A tryptophan, with its broad double ring, is the most distinctive residue of this site on a bacterial transposase. The binder set against it is a 65-residue minibinder of three helices. All structures and binding effects here are computed predictions, not measurements.

Target: MDIELVRYLLPEGVLDYFEIVSHQSSEGKVHFYLEEKNVLPKEHQTELAHSKGFLPEITVEDFPLRGKSVLLHIKRRRWTLMDTGKIIKRDWGLIAKGTRITSEFASFLKGIA

Starting binder: DEEEEELFERMARLAREYIRAYRRGEASEEIREYFARFQELDATMALFFLIGVAADLAEEEEEEQ

This is the structural model for those sequences.
């Protein structure tokens, strides 16, 4: 299966942060193996840093995308800040919160919880 | 916004239940359908949110060893 065809299954904004390393289809599910791009988190982009490799792989299970069942196997990065030696990583909860909650979405959340 | 923070916290609890239930093979169409609706509203936000929750769970498991 051509990777260029399957990348259309992913939400567009995700590929701003991740590269598709490989994919496979098995028993009605699609598996993506993603690695985080070597692009510093926004709050550190004016600092000198080196990639310190990847954190252990995590999996987001049973995520339906465009009507298909998808598993995402994700390797997030770490960086070392050259000035301080501090090790940093991206805060995905903060990135998700960066989008403003619409009234439609807020109504959804209040209706369930 | 204080109300938005509470909503994200409730979502985080539901996401943890979803991931843990799925990993145990405890099917719950109700929980699954809840998250399908979330993803229909904003698939990119939902995915970033679930990545963060899955990462937090993995970190907790390492600390328990």
């Amino acid at each position: 299966m051509d990777i260029e065809l399957v990348r259309y299954l992913l939400p567009e904004g995700v590929l701003d942060y991740f590269e598709i390393v490989s994919h496979q289809s098995s028993e009605g599910k699609v598996h993506f193996y993603l690695e985080e791009k070597n692009v510093l988190p926004k709050e550190h982009q004016t600092e000198l840093a080196h990639s310190k490799g990847f954190l252990p792989e995590i999996t987001v299970e049973d995520f339906p995308l465009r009507g298909k069942s998808v598993l995402l196997h994700i390797k997030r990065r770490r960086w070392t800040l050259m000035d301080t030696g501090k090790i940093i990583k991206r805060d995905w909860g903060l990135i998700a919160k960066g989008t403003r909650i619409t009234s439609e979405f807020a109504s959804f959340l209040k209706g369930i919880a | 916004d204080e109300e938005e923070e509470e909503l994200f916290e409730r979502m985080a609890r539901l996401a943890r239940e979803y991931i843990r239930a799925y990993r145990r093979g405890e099917a719950s169409e109700e929980i699954r359908e809840y998250f399908a609706r979330f993803q229909e509203l904003d698939a990119t936000m939902a995915l970033f949110f679930l990545i963060g929750v899955a990462a937090d769970l993995a970190e907790e498991e390492e600390e328990e060893q």

Substitutions are always in the binder, and each mutant is made from the best design so far and compared with it.

Binder Tyr18 hydrogen-bonds to the backbone of target Asp62, while Tyr22 bonds to target Lys29 and rests on Glu61 and Asp62. Is Tyr18Ile + Tyr22Leu expected to increase affinity?

Result: No, a decrease is expected. Both new side chains meet target Phe63, but the hydrogen bonds go, as do salt bridges to target Glu61 and Asp62. The nonpolar contact may not repay these combined losses.

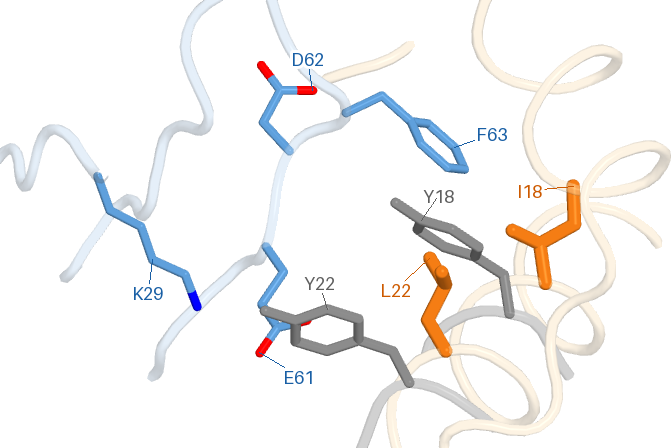
Tyr22Leu and Tyr18Ile, old side chains gray and new ones orange, with target Lys29, Glu61, Asp62 and Phe63 in blue. Here and below, any dashes link polar atoms that lie close in one sampled model; the text counts only contacts that most of the models share.

Binder Ile19 grazes target Glu61, Arg37 leans on target Phe108, and Phe48 nestles among target Val14, Tyr17, Trp92, Ile95 and Ala96. Is Ile19Lys + Arg37Phe + Phe48Met a stronger or weaker binder?

Result: Weaker, by prediction. Lys19 and Phe37 find no lasting partner, and Met48 keeps only target Tyr17 and Trp92. Methionine probably fills this pocket less fully than a ring, though the other substitutions may contribute.

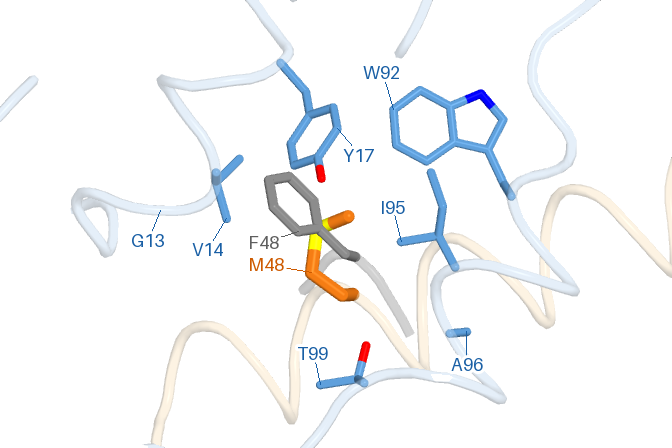
Phe48Met with target Val14, Tyr17, Trp92, Ile95 and Ala96.

Binder Phe8 lies against target Lys97 and Ile101, and Ile51 against target Phe18, Ile74 and Trp92. Does Phe8Leu + Ile51Gln improve binding?

Result: No, a large regression is predicted. The binder cannot be placed reliably, so its contacts are unknown. Burying glutamine's polar amide among hydrophobic residues is a plausible cost.

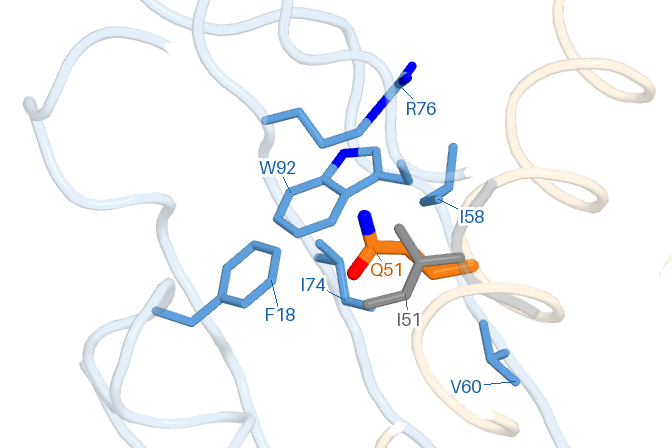
Ile51Gln with target Phe18, Ile74 and Trp92.

Binder Glu4 only brushes target Ile101, while Ala55 sits against target Arg76. Would a colleague be justified in saying that Glu4Asp + Ala55Ile binds more poorly?

Result: Yes, predicted binding is far poorer, with no dependable arrangement of the complex. Isoleucine may be too bulky for alanine's place, although its effect cannot be separated from that of Asp4.

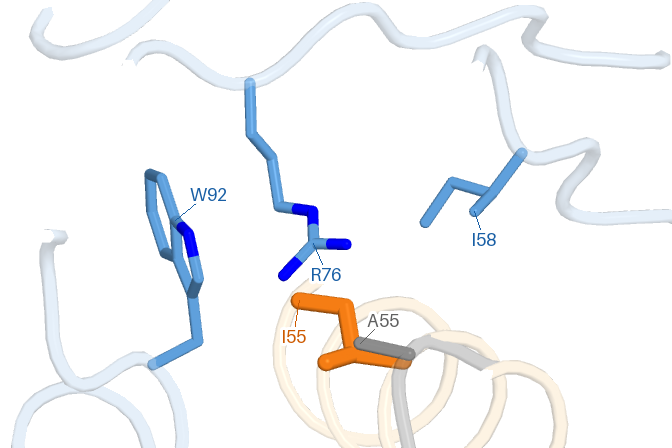
Ala55Ile with target Ile58, Arg76 and Trp92.

Binder Gln39 touches target Phe63 and Pro64, and Phe48 occupies the pocket beside target Trp92. Does Gln39Leu + Phe48Asp strengthen binding?

Result: No, modelled binding gets weaker. Leu39 keeps only target Phe63. Asp48 hydrogen-bonds to the backbone of target Ile95 and Ala96 but leaves Val14, Tyr17 and Trp92, suggesting that polar bonds are a poor exchange for a filled pocket.

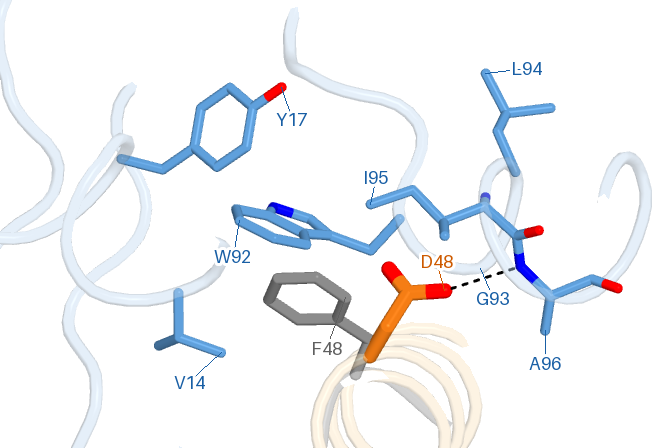
Phe48Asp with target Val14, Tyr17, Trp92, Ile95 and Ala96.

On the binder's second helix, Leu41 meets target Glu104, Phe105 and Phe108, while Gln39 faces target Phe63 and Pro64. Is Gln39Val + Leu41Phe expected to raise affinity?

Result: No, little change is expected, and the starting design stays. Both new residues keep their predecessors' partners, so these positions seem to tolerate some variety in nonpolar shape.

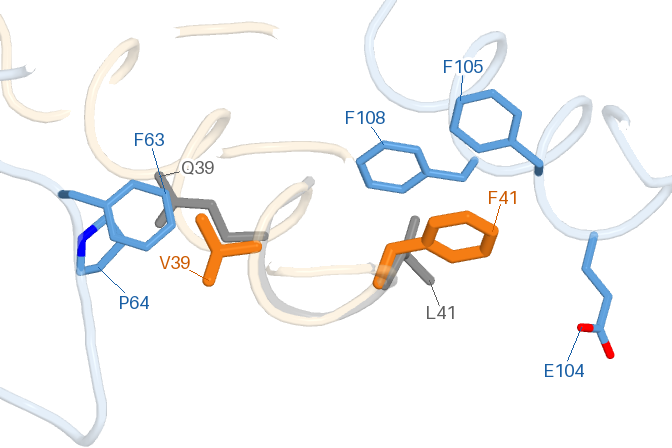
Leu41Phe and Gln39Val with target Phe63, Pro64, Glu104, Phe105 and Phe108.

In the third helix, binder Ile51 contacts target Phe18, Ile74 and Trp92, and Ala55 contacts target Arg76. Does Ile51Pro + Ala55Ser make a stronger or weaker binder?

Result: A far weaker one is predicted, with no trustworthy placement. Proline lacks the backbone hydrogen that a helix needs, so it may distort the helix as well as remove isoleucine's packing.

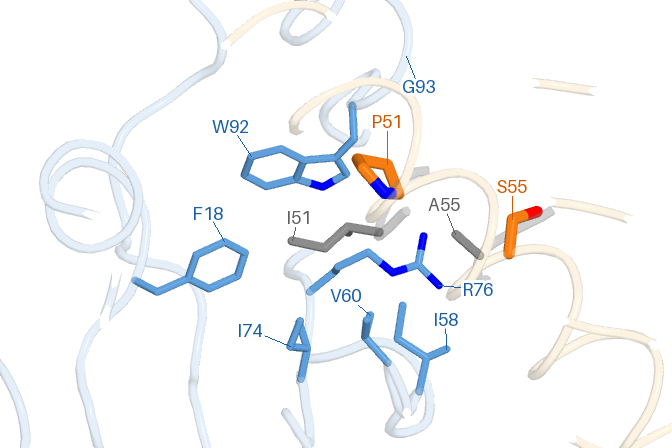
Ile51Pro and Ala55Ser laid onto the earlier design's pose, with target Phe18, Ile74, Arg76 and Trp92.

Binder Met11 rests on target Leu109, and Thr44 on target Gly13. Is Met11Tyr + Thr44Val an improvement?

Result: No, it is a predicted regression. Tyr11 still meets target Leu109, Val44 shifts to target Pro11, and binder Phe49 picks up target Ala96. These contacts do not explain the decline.

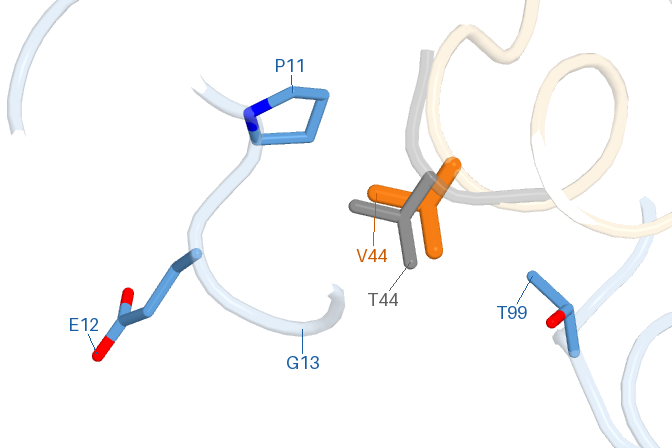
Thr44Val with target Pro11, Glu12, Gly13 and Thr99.

Binder Tyr22 engages target Lys29, Glu61 and Asp62, while Phe38 presses on target Phe105 and Phe108. Is it true, as a colleague might claim, that Tyr22Met + Phe38Ala binds more poorly?

Result: No, it is predicted to bind more strongly, and both substitutions are kept. Met22 hardly reaches target Glu61, but Ala38 retains both phenylalanines. Binder Leu14 now meets target Phe108, and Arg10 hydrogen-bonds to the backbone of target Leu109 and Lys110. Removing a bulky ring may let this target helix settle closer, though neither substitution is tested alone.

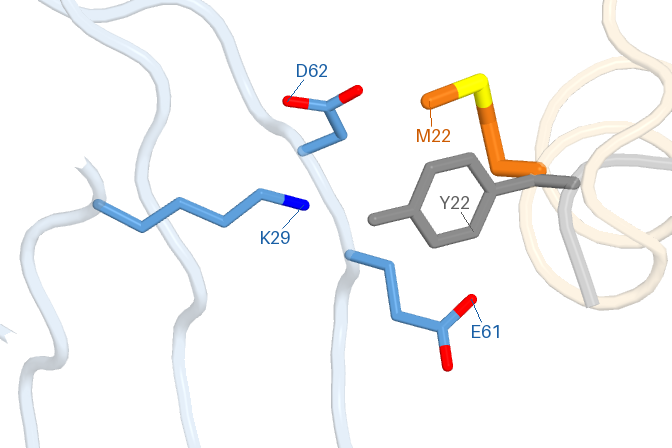
Tyr22Met with target Lys29, Glu61 and Asp62.

Binder Glu3 now forms a salt bridge with target Lys110, Ala43 touches target Pro11, and Leu47 meets target Pro11, Val14 and Leu72. Does Glu3Tyr + Ala43Gly + Leu47Met strengthen binding?

Result: No, computed binding stays about the same, and the mutant is set aside. Tyr3 hydrogen-bonds to target Lys110, Gly43 nearly loses target Pro11, and Met47 adds target Asp62 to leucine's partners. Small gains and losses may cancel.

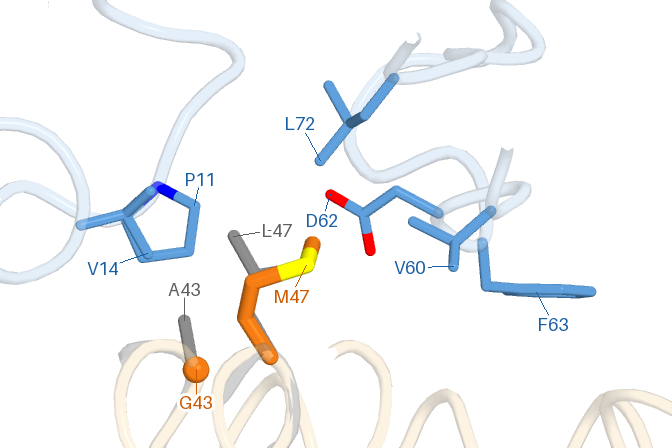
Leu47Met and Ala43Gly with target Pro11, Val14, Asp62 and Leu72.

Binder Tyr34 lies on target Phe108 and Ile112, while Ala54 scarcely reaches target Ile58, Thr59 and Val60. Is Tyr34Leu + Ala54Leu expected to increase affinity?

Result: Yes, an increase is expected, and this becomes the best design so far. Leu34 keeps target Phe108, and Leu54 fits against target Ile58 and Val60. Binder Leu47 also takes over from Leu50 on that valine. The longer side chain at 54 plausibly fills a gap over the target strand, though Leu34 may share the credit.

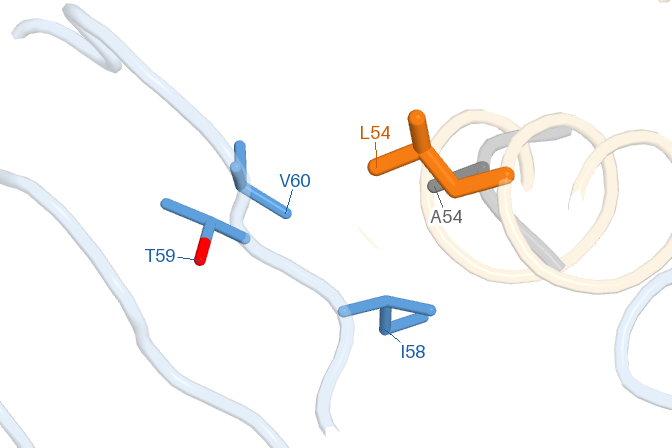
Ala54Leu with target Ile58, Thr59 and Val60.

Binder Glu2 has no stable partner, Asp42 in a loop touches target Phe105, and Gly52 skims target Trp92. Is Glu2Leu + Asp42Gln + Gly52Asp a stronger or weaker binder?

Result: Stronger, by prediction, and all three are carried forward. Leu2 remains unengaged. Gln42 hydrogen-bonds to the backbone of target Arg100 and Thr102 and lies against Thr102 and Phe105. Asp52 rests on target Trp92 and Gly93 and bonds to the latter's backbone. Together these gains may outweigh repulsion between Asp52 and nearby target Asp91.

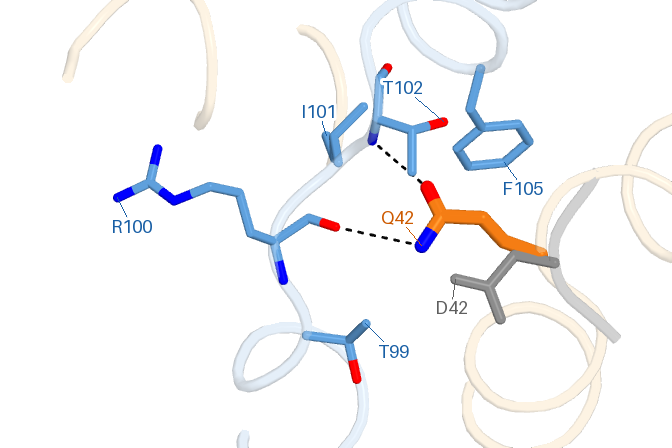
Asp42Gln with target Arg100, Thr102 and Phe105.

Binder Tyr18 now only grazes target Glu61 and Asp62, while Leu41 still contacts target Glu104, Phe105 and Phe108. Does Tyr18Phe + Leu41Arg improve binding?

Result: No, the prediction is a large regression. Phe18 makes no lasting contact. Arg41 stays against both phenylalanines and forms a salt bridge with target Glu104, but binder Arg37 loses its own bridge there, and Leu14 leaves target Phe108. The new bridge may merely replace an old one while bringing charge into a nonpolar patch. The missing hydroxyl at 18 could also matter.

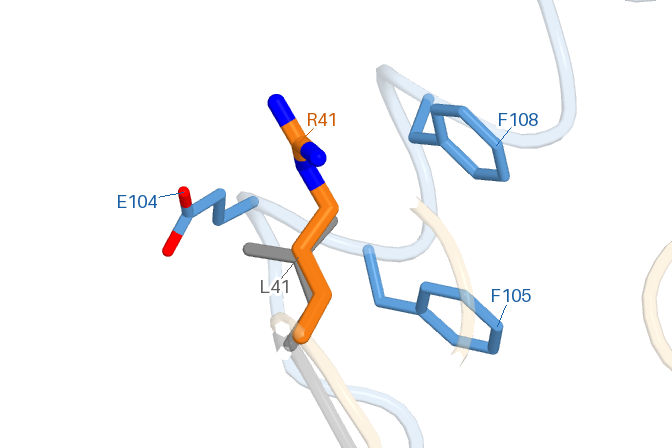
Leu41Arg with target Glu104, Phe105 and Phe108.

Binder Ala38 sits against target Phe105 and Phe108, and Gln42 bonds to the backbone of target Arg100 and Thr102. If a colleague says Ala38Glu + Gln42Met binds more poorly, should we agree?

Result: Yes, modelled binding is far poorer, and the binder's position becomes uncertain. Glutamate would put a charge against aromatic rings, and methionine cannot reproduce glutamine's hydrogen bonds. Either could be responsible.

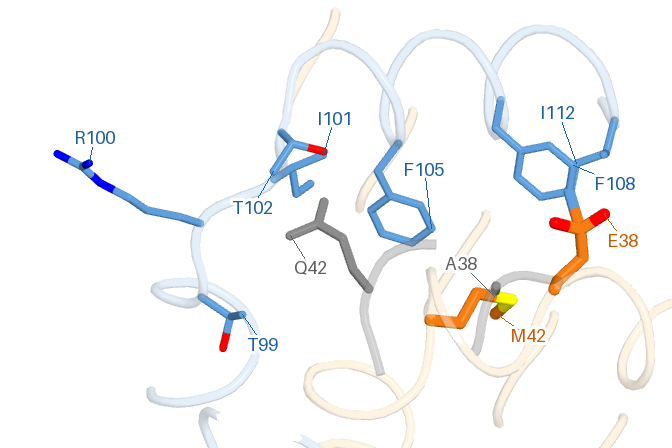
Gln42Met and Ala38Glu with target Arg100, Thr102, Phe105 and Phe108.

Binder Gln42 holds the target loop at Arg100 and Thr102, while Phe48 fills the pocket lined by target Val14, Tyr17 and Trp92. Does Gln42Met + Phe48Asn strengthen binding?

Result: No, predicted binding gets much weaker, leaving no reliable contacts to read. The chemistry looks mismatched in both places, with a nonpolar side chain facing backbone groups and a small amide in a hydrophobic pocket.

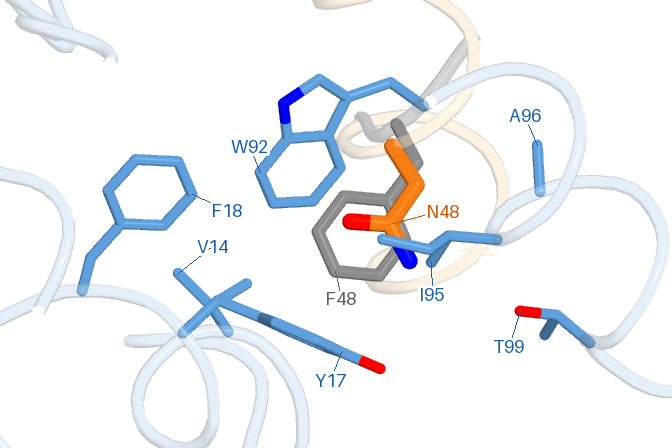
Phe48Asn with target Val14, Tyr17, Trp92, Ile95 and Ala96.

Binder Leu7 tucks against target Ile101, Ala106 and Leu109. Arg10 bonds to the backbone of target Leu109 and Lys110 and touches Ala113, while Phe49 meets target Ala96. Is Leu7Phe + Arg10Glu + Phe49Trp expected to raise affinity?

Result: No, a large decrease is expected, and no convincing complex emerges. Glutamate cannot donate arginine's hydrogen bonds, and the bigger side chains may crowd the interface, but these effects cannot be told apart.

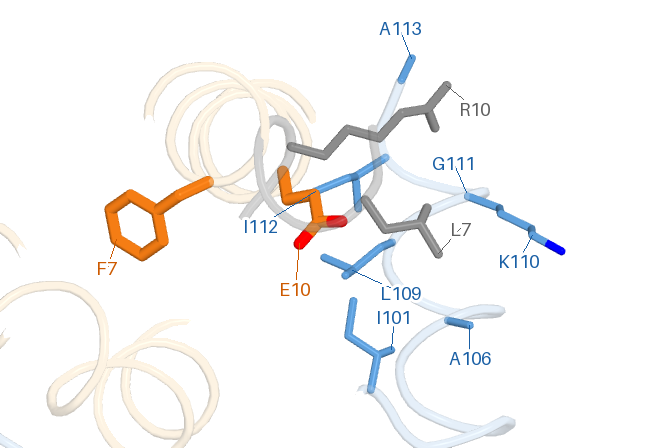
Leu7Phe and Arg10Glu laid onto the earlier design's pose, with target Ile101, Ala106, Leu109, Lys110 and Ala113.

Binder Phe48 and Ile51 share target Trp92, the former also reaching Val14 and Tyr17, the latter Phe18 and Ile74. Is Phe48Asn + Ile51Tyr a stronger or weaker binder?

Result: Far weaker, by prediction, with no dependable binding geometry. Asparagine probably underfills one hydrophobic space, while tyrosine may overfill the other.

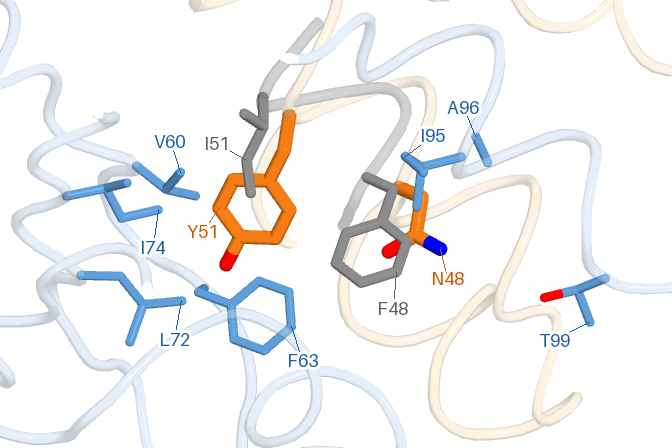
Phe48Asn and Ile51Tyr laid onto the earlier design's pose, with target Val60, Ile74, Ile95 and Ala96.

The best design overall carries Glu2Leu + Tyr22Met + Tyr34Leu + Phe38Ala + Asp42Gln + Gly52Asp + Ala54Leu. It is predicted to bind far better than the start, and its interface is modelled with confidence.

Final binder: DLEEEELFERMARLAREYIRAMRRGEASEEIRELFARAQELQATMALFFLIDVLADLAEEEEEEQ

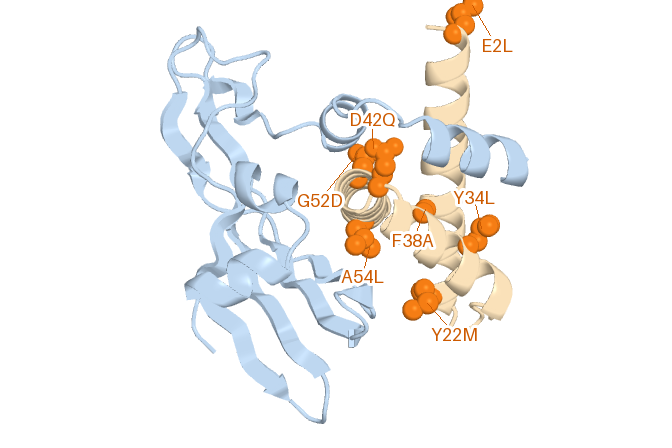
The final complex, with the target pale blue, the binder pale orange and side chains that differ from the start as orange spheres.

For this target, the predictions favor a hydrophobic face on the binder's third helix: Phe48 and Ile51 around target Trp92, Leu47 on target Val14 and Leu72, and Leu54 reaching target Ile58 and Val60, with alanine kept at 55. Against target Phe105 and Phe108, they favor a small residue at binder position 38 and a nonpolar one, leucine or phenylalanine, at 41. Several favored polar side chains bond to the target's backbone: binder Arg10 at target Leu109 and Lys110, Gln42 at target Arg100 and Thr102, and Asp52 at target Gly93.

The predictions argue against removing the binder's ring at 48, placing glutamine, proline or tyrosine at 51, adding charge at 38 or 41, and giving up the hydrogen-bond donors at 10 and 42. Because every mutant combines substitutions, each of these preferences is an inference.